# Exploring a nanobody interface with a bacterial synthase subunit

The target is component 2 of a bacterial aminodeoxychorismate/anthranilate synthase, and the binder is a nanobody.

Target sequence: MILVLDNYDSFVHNLARYVRLAGYETQVVRSDAIDADGVAALSPEALVLSPGPGTPANAGCCVELVRQFSDTLPILGVCLGHQAIVEAFGGRVVRTAEPLHGRTSLIRHDCGKLFAGAPSPLTVCRYHSLIAEAETLPDCLRATAWTDDGVVMAVEHRSRPIFGVQFHPEAILTEAGQLLIRNFCGAIREE

Starting nanobody: QVQLVESGGGLVQAGGSLRLSCAASGFTISRYAFWWYRQAPGKEREWVAAISFSGSNTWYADSVKGRFTISRDNAKNTVYLQMNSLKPEDTAVYYCNVLIWRRGEFARRYWGQGTQVTVSA

Predicted structure:
């Protein structure tokens, strides 16, 4: 079972559906209705942190859960969840000069792990006013996808199966979104 | 082949102590977290404790907090559960498990066969 932490996202069940299509049972729980002991008690195979409104500080316990479970469970963060991962490891999340609501962008990516088999450039759907600040990205994270103007669109932990994407793989306008979720579920690897 | 073997169970009087061991073979534990569970007769399996791969984080069920301690020794490829101030309600089969992820495979949870703990009044 993969635990999906819901940050008050209207489309969290489509994200959970993509995880189920990848072959996992899911449980969707509000991020403010569970703590670290609750997560451990459910014994999930991975954590998925949903999109949601506001800043990572408003994402319930997500930042703290990343800190406590980063050496325990695989983690995927989507949009707000990606930002929570960046903050959990000491990076900064800042306002973008150009907020995007339901628009697409082309991103280029590293073609590995999460993006294995995905085209580069890749068309992705965006719903955000906040981004990871590239200059403060902590050493344990590396950027794995970018827009042409240099916005960090994905991160990966260098030694743990922890991934963040700023875009929405669950959105219909995102190319290969199901493949990316399948890669997370299947690319949980020992190196 | 991944294998977990629990040991150290037995009969103990209430208030006593036991230390359970979970010996791993077929992989090196240093990169993986571990869990202890227990199952009493006629009850659902319940979570007891968990430990991160580095040992820096540990978690406990409320029923055992302050009495049980999970630990690991990566050099011995073994995880432990120290059980103090044992109560009759701690009587159960105790299982360890690990979540393993490998290249090109889905994550899998592996279970040991369990060790019986019986606490007499």
């Amino acid at each position: 079972m993969i635990l999906v932490l819901d940050n008050y996202d209207s489309f969290v069940h489509n994200l959970a559906r993509y995880v189920r299509l990848a072959g996992y049972e899911t449980q969707v729980v509000r991020s403010d209705a569970i703590d670290a002991d609750g997560v451990a008690a459910l014994s999930p195979e991975a954590l998925v942190l949903s999109p949601g409104p506001g800043t990572p500080a408003n994402a319930g316990c997500c930042v703290e859960l990343v800190r406590q479970f980063s050496d325990t469970l695989p983690i995927l963060g989507v949009c707000l969840g990606h930002q929570a991962i960046v903050e959990a490891f000491g990076g900064r999340v800042v306002r973008t000069a150009e907020p995007l609501h339901g628009r697409t962008s082309l991103i280029r990516h590293d073609c590995g792990k999460l993006f294995a088999g995905a085209p580069s450039p890749l068309t992705v759907c965006r719903y955000h006013s906040l981004i990871a600040e590239a200059e403060t990205l902590p050493d344990c994270l590396r950027a794995t996808a970018w827009t042409d103007d240099g916005v960090v669109m994905a991160v990966e932990h260098r030694s743990r199966p922890i991934f963040g994407v700023q875009f929405h793989p669950e959105a219909i306008l995102t190319e290969a979104g199901q493949l990316l979720i399948r890669n997370f579920c299947g690319a949980i690897r020992e190196e | 082949q991944v294998q977990l073997v629990e040991s150290g169970g037995g009969l103990v009087q209430a208030g006593g102590s036991l230390r359970l061991s979970c010996a791993a073979s077929g992989f090196t534990i240093s990169r993986y977290a571990f869990w202890w569970y227990r199952q009493a007769p006629g009850k659902e399996r319940e979570w007891v404790a968990a430990i991160s791969f580095s040992g820096s984080n540990t978690w406990y069920a409320d029923s055992v907090k302050g009495r049980f301690t999970i630990s690991r020794d990566n050099a011995k490829n073994t995880v432990y559960l120290q059980m103090n101030s044992l109560k009759p309600e701690d009587t159960a089969v105790y299982y360890c498990n690990v979540l393993i992820w490998r290249r090109g495979e889905f994550a899998r949870r592996y279970w040991g066969q369990g060790t019986q703990v019986t606490v007499s009044a």

The site combines helices around target A40, Q68 and I188 with loops carrying Y24, S43, E45 and D71. The nanobody meets it with all three binding loops (CDRs) and part of its framework. Numbering runs sequentially along each chain, without an antibody scheme.

Nothing here is measured in a laboratory: both the structures and the outcomes come from computer predictions. Each candidate is compared with the working design, the best so far.

## W101R

What happens when arginine replaces this CDR3 tryptophan?

Result: The substitution is expected to enhance affinity greatly and enters the working design. Tryptophan lies against target P74, R160, P161 and I188, whereas arginine keeps only I188. The pose shifts, and binder W35 gains hydrogen bonds to target S43 and the A40 backbone, while binder S56 bonds to target D71. Removing the bulky ring may let the nanobody settle differently.

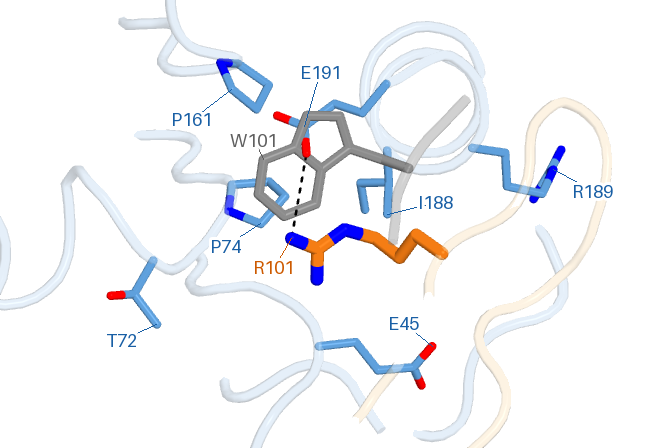
W101R near target P74 and I188, with the old side chain gray, the new one orange and target residues blue. Throughout, dashed lines are the polar contacts of just the one model drawn; a bond that most other predictions lack is treated as absent in the text.

## F106V

How does valine compare with phenylalanine in CDR3?

Result: It is predicted to be harmful. The ring rests on target G23 and Y24, while valine only grazes target E45 and R189. Valine probably lacks the reach to cover that patch.

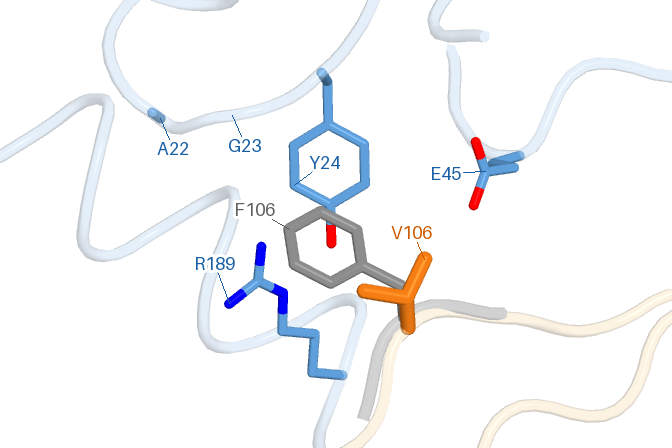
F106V beside target G23, Y24, E45 and R189.

## A50Y

What does tyrosine do at this CDR2 position?

Result: A large reduction in affinity is expected. Alanine just brushes target A40, and with tyrosine the complex cannot be placed reliably. There may be too little room for a ring.

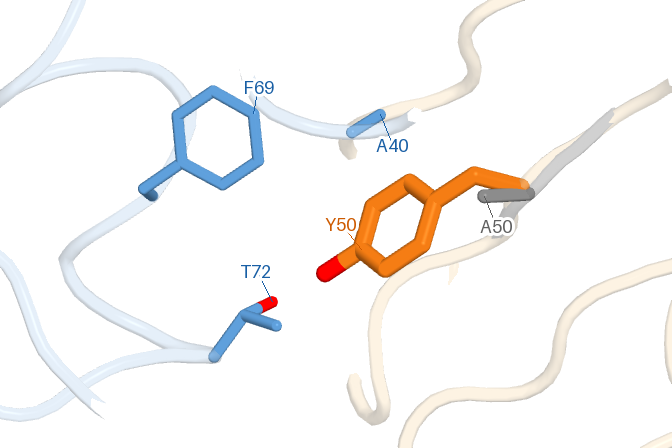
A50Y laid onto the earlier pose, near target A40, F69 and T72.

## R101K

How does lysine fare in place of the CDR3 arginine?

Result: Lysine is predicted to be very harmful. Both residues touch target I188, so the contacts do not explain the difference. Positive charge alone seems insufficient.

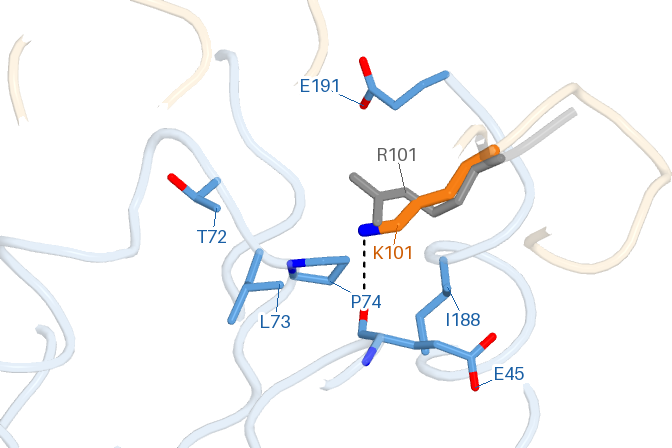
R101K near target E45, P74 and I188.

## R101H

And histidine at the same position?

Result: This candidate is expected to reduce affinity sharply. Histidine keeps target I188 and adds P74 and R189, but binder G104 loses its backbone hydrogen bond to target R189. Touching more residues need not mean a better fit.

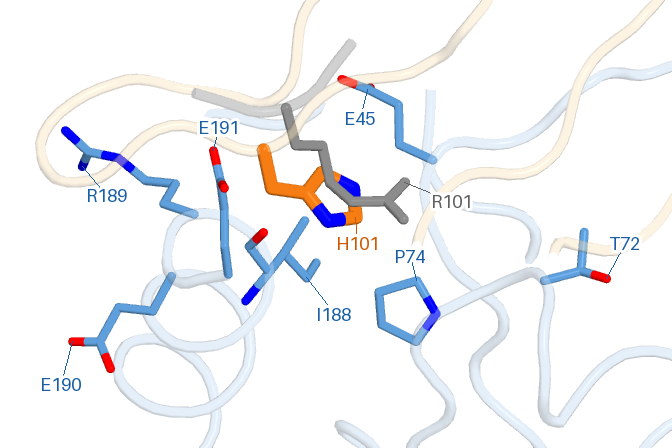
R101H near target P74, I188 and R189.

## S52T/F106L

What follows from threonine in CDR2 together with leucine in CDR3?

Result: The pair is predicted to be very harmful. Beforehand, binder S52 skims target D71 and T72, and binder F106 covers target G23 and Y24. Afterward, no dependable pose emerges. Losing the ring may contribute, but the two effects cannot be separated.

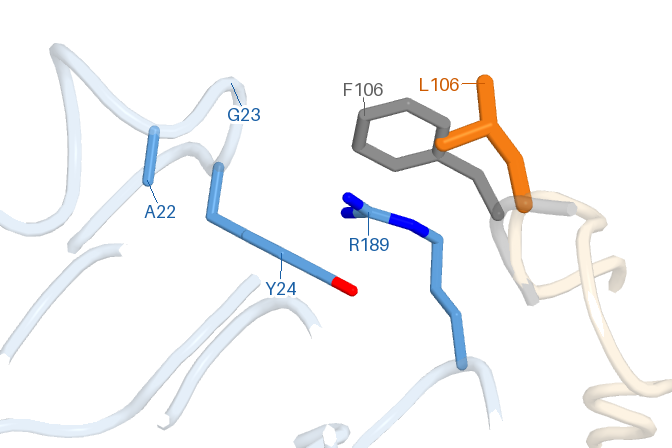
F106L laid onto the earlier pose, beside target G23 and Y24.

## R103K

What about exchanging arginine for lysine farther along CDR3?

Result: This is predicted to be harmless, and the working design stays unchanged. Arginine only grazes target R189 and E190, and lysine only R189, so little seems to depend on which is present.

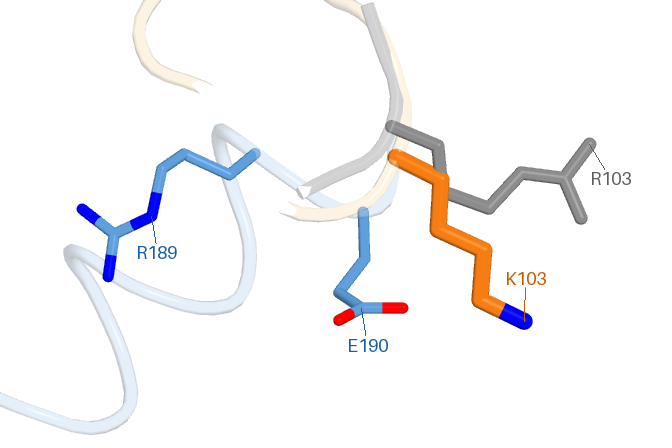
R103K near target R189 and E190.

## L99K

How does a charge affect this leucine position in CDR3?

Result: Affinity is expected to stay about level, and leucine remains. Leucine leans on target E45, whereas lysine hydrogen-bonds to target S43 and the S43 and P44 backbone. Binder W35, Y37 and R109 lose their bonds to target S43, so gains and losses may cancel.

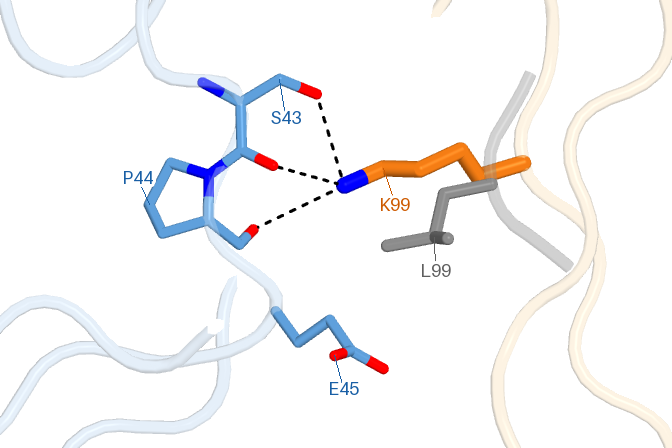
L99K beside target S43, P44 and E45.

## L99I

What if that leucine becomes its isomer?

Result: Isoleucine is expected to reduce affinity greatly. It still meets target E45, but the backbone bond between binder G104 and target R189 disappears. Branching close to the main chain may disturb the shape of CDR3.

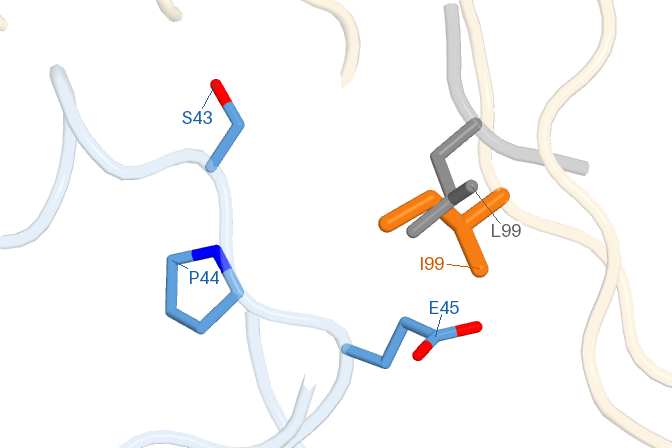
L99I beside target S43, P44 and E45.

## S56A

What is the effect of removing this CDR2 hydroxyl?

Result: The change is predicted to be harmless but is not adopted. Serine hydrogen-bonds to target D71, while alanine makes no lasting contact. That bond appears dispensable.

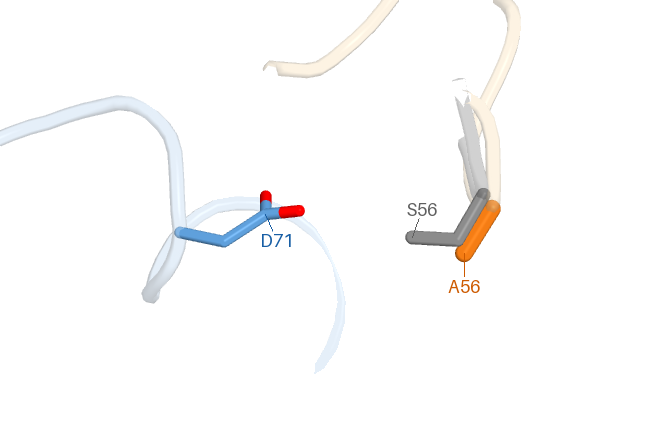
S56A near target D71.

## E105K/A107S

How does CDR3 respond to a charge reversal plus a new hydroxyl?

Result: Together they are expected to enhance affinity, and both join the working design. Binder position 105 only brushes target R189, before and after. Binder A107 sits against target E45, while serine merely grazes it and target I188. Elsewhere, binder S54 gains a backbone bond to target D71 as binder S56 loses its bond there. A more positive loop may suit the site's glutamates, but neither substitution can be credited alone.

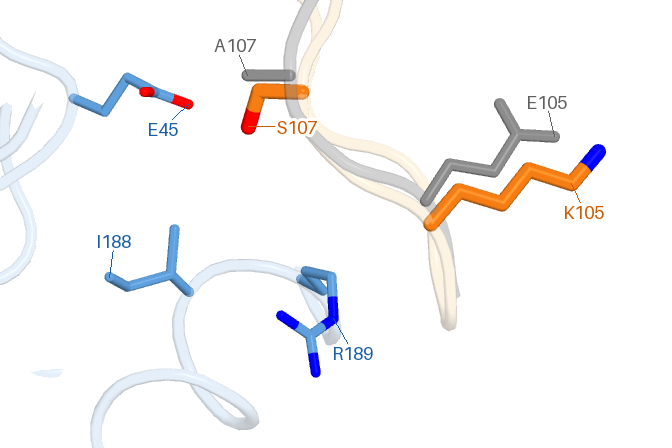
E105K/A107S near target E45, I188 and R189.

## R103W

What does a large aromatic side chain do at this CDR3 position?

Result: Tryptophan is predicted to be harmful. It retains the backbone bond to target R189 and adds contact with target E190. However, binder R101 loses a hydrogen bond it now makes to the target E45 backbone, and binder S54 loses its backbone bond to target D71. Since lysine is tolerated here, added bulk or lost charge may be responsible.

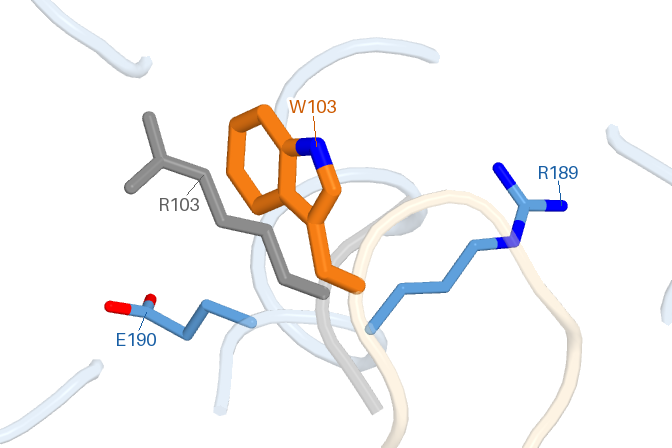
R103W near target R189 and E190.

## A50Q

How does a flexible, polar side chain fare at CDR2 position 50?

Result: Glutamine is expected to reduce affinity greatly. Alanine's light touch on target A40 gives way to an uncertain pose. As with tyrosine, crowding is a plausible cause.

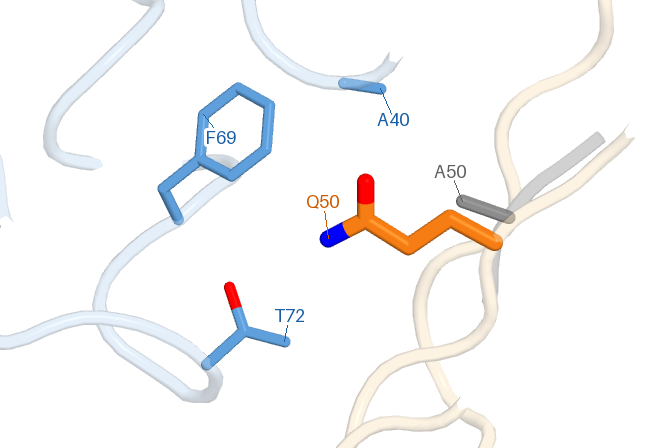
A50Q near target A40, F69 and T72.

## R101F

What happens with phenylalanine at CDR3 position 101?

Result: The prediction is strongly harmful. Arginine bonds to the target E45 backbone and contacts target P74 and E191. Phenylalanine touches target P74 and I188, but its ring cannot supply that bond. Arginine's long reach and broad hydrogen-bonding tip may together set it apart from the alternatives tried.

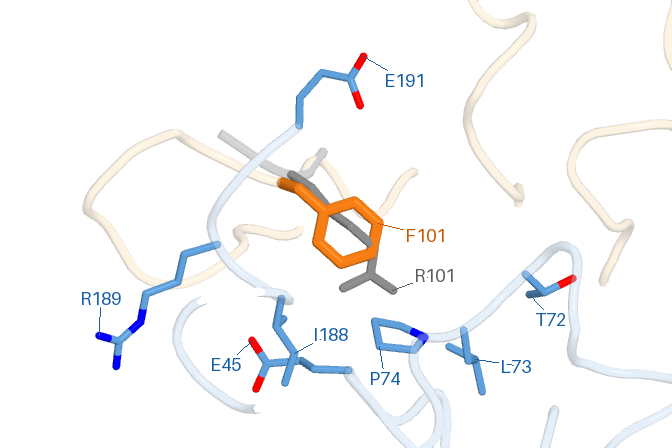
R101F near target E45, P74, I188 and E191.

## F53P

What does proline do in place of this CDR2 phenylalanine?

Result: Proline is predicted to be helpful and is carried forward. It keeps contact with target D71 and T72 while giving up R160. Binder R31 gains a salt bridge to target E190, and binder R101 bonds to the target T72 backbone, though binder S54 and R103 lose backbone bonds. A smaller, stiffer residue may seat the loops more favorably.

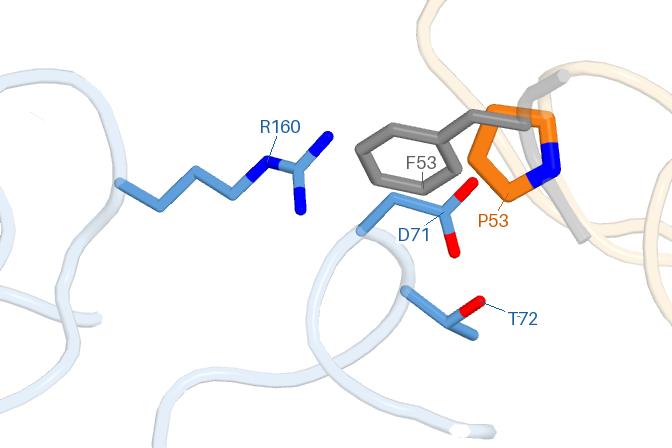
F53P beside target D71, T72 and R160.

## S56D/L99M

How do aspartate in CDR2 and methionine in CDR3 act together?

Result: The pair is predicted to be harmless, leaving the working design as it is. Binder position 56 goes from grazing target D71 to no stable contact, and methionine meets target E45 as leucine does. The salt bridge between binder R31 and target E190 disappears, so it may be optional.

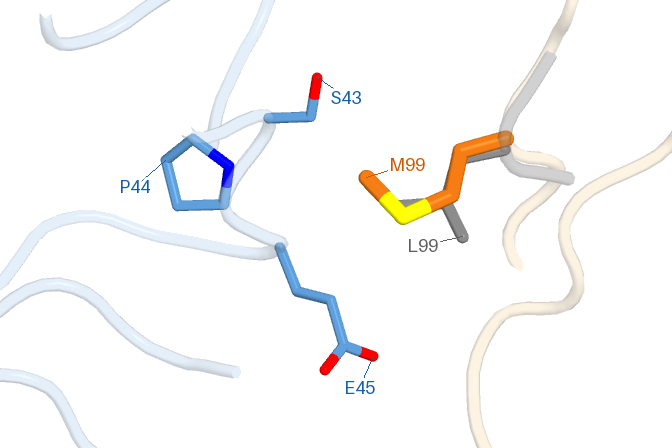
L99M beside target S43, P44 and E45.

## W59M/F106Y

What comes of methionine in CDR2 combined with tyrosine in CDR3?

Result: This candidate is expected to reduce affinity severely. Binder W59 spans target A36, D37, A40, Q68 and F69 and hydrogen-bonds to Q68, while binder F106 covers target G23, Y24 and R189. With both replaced, the pose is unreliable, and either substitution could be responsible.

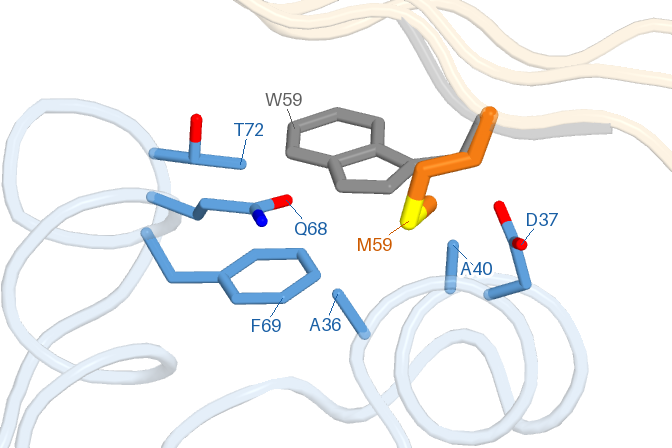
W59M laid onto the earlier pose, near target A36, A40, Q68 and F69.

## W59Y

How does tyrosine compare with this CDR2 tryptophan?

Result: Tyrosine is predicted to be very harmful. It touches only target A41, giving up tryptophan's broad patch and its bond to target Q68. Binder N57 also loses packing against target Q68, and binder S54 its bond to target D71. The larger ring system probably anchors CDR2.

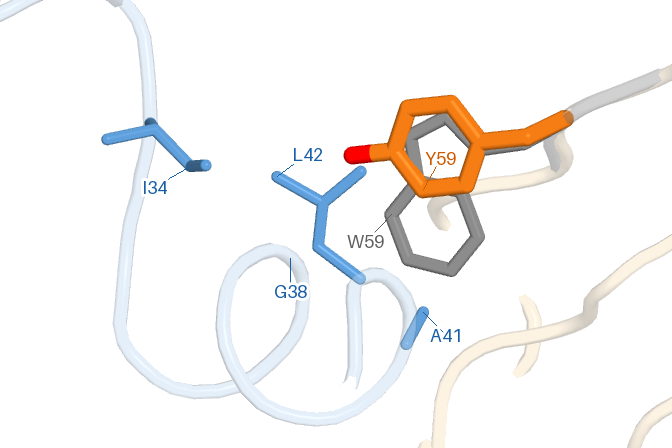
W59Y with the old binder laid onto the new pose, near target G38, A41 and L42.

## What the predictions favor

The best design carries F53P/W101R/E105K/A107S. Its modelled interface is confident, and its predicted affinity is far better than at the start.

Final nanobody: QVQLVESGGGLVQAGGSLRLSCAASGFTISRYAFWWYRQAPGKEREWVAAISPSGSNTWYADSVKGRFTISRDNAKNTVYLQMNSLKPEDTAVYYCNVLIRRRGKFSRRYWGQGTQVTVSA

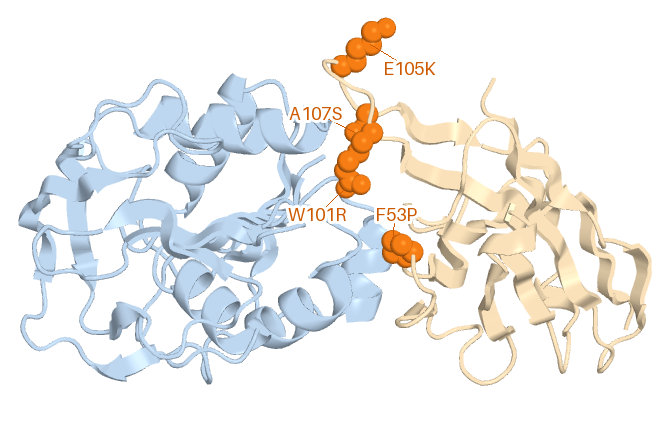
The final complex, with the target pale blue, the binder pale orange and side chains that differ from the start as orange spheres.

The predictions favor two aromatic anchors on the binder: W59 across the target helices near A40 and Q68, and F106 over target G23 and Y24. They favor arginine at binder 101, near target T72 and P74, and compact proline over phenylalanine at 53, beside target D71. Binder K105 and S107 are supported only as a pair.

Several untested binder residues also carry the modelled interface. W35, Y37 and R109 hydrogen-bond to target S43, W47 lies against target A40 and A41, S54 bonds to target D71, and K65 forms a salt bridge with target D37.

Binder position 56 appears tolerant, 103 accepts either arginine or lysine, and 99 accepts long side chains without a branch next to the backbone. The predictions argue against enlarging binder A50, placing isoleucine at 99 or tryptophan at 103, shrinking either aromatic anchor, or replacing R101, even with lysine.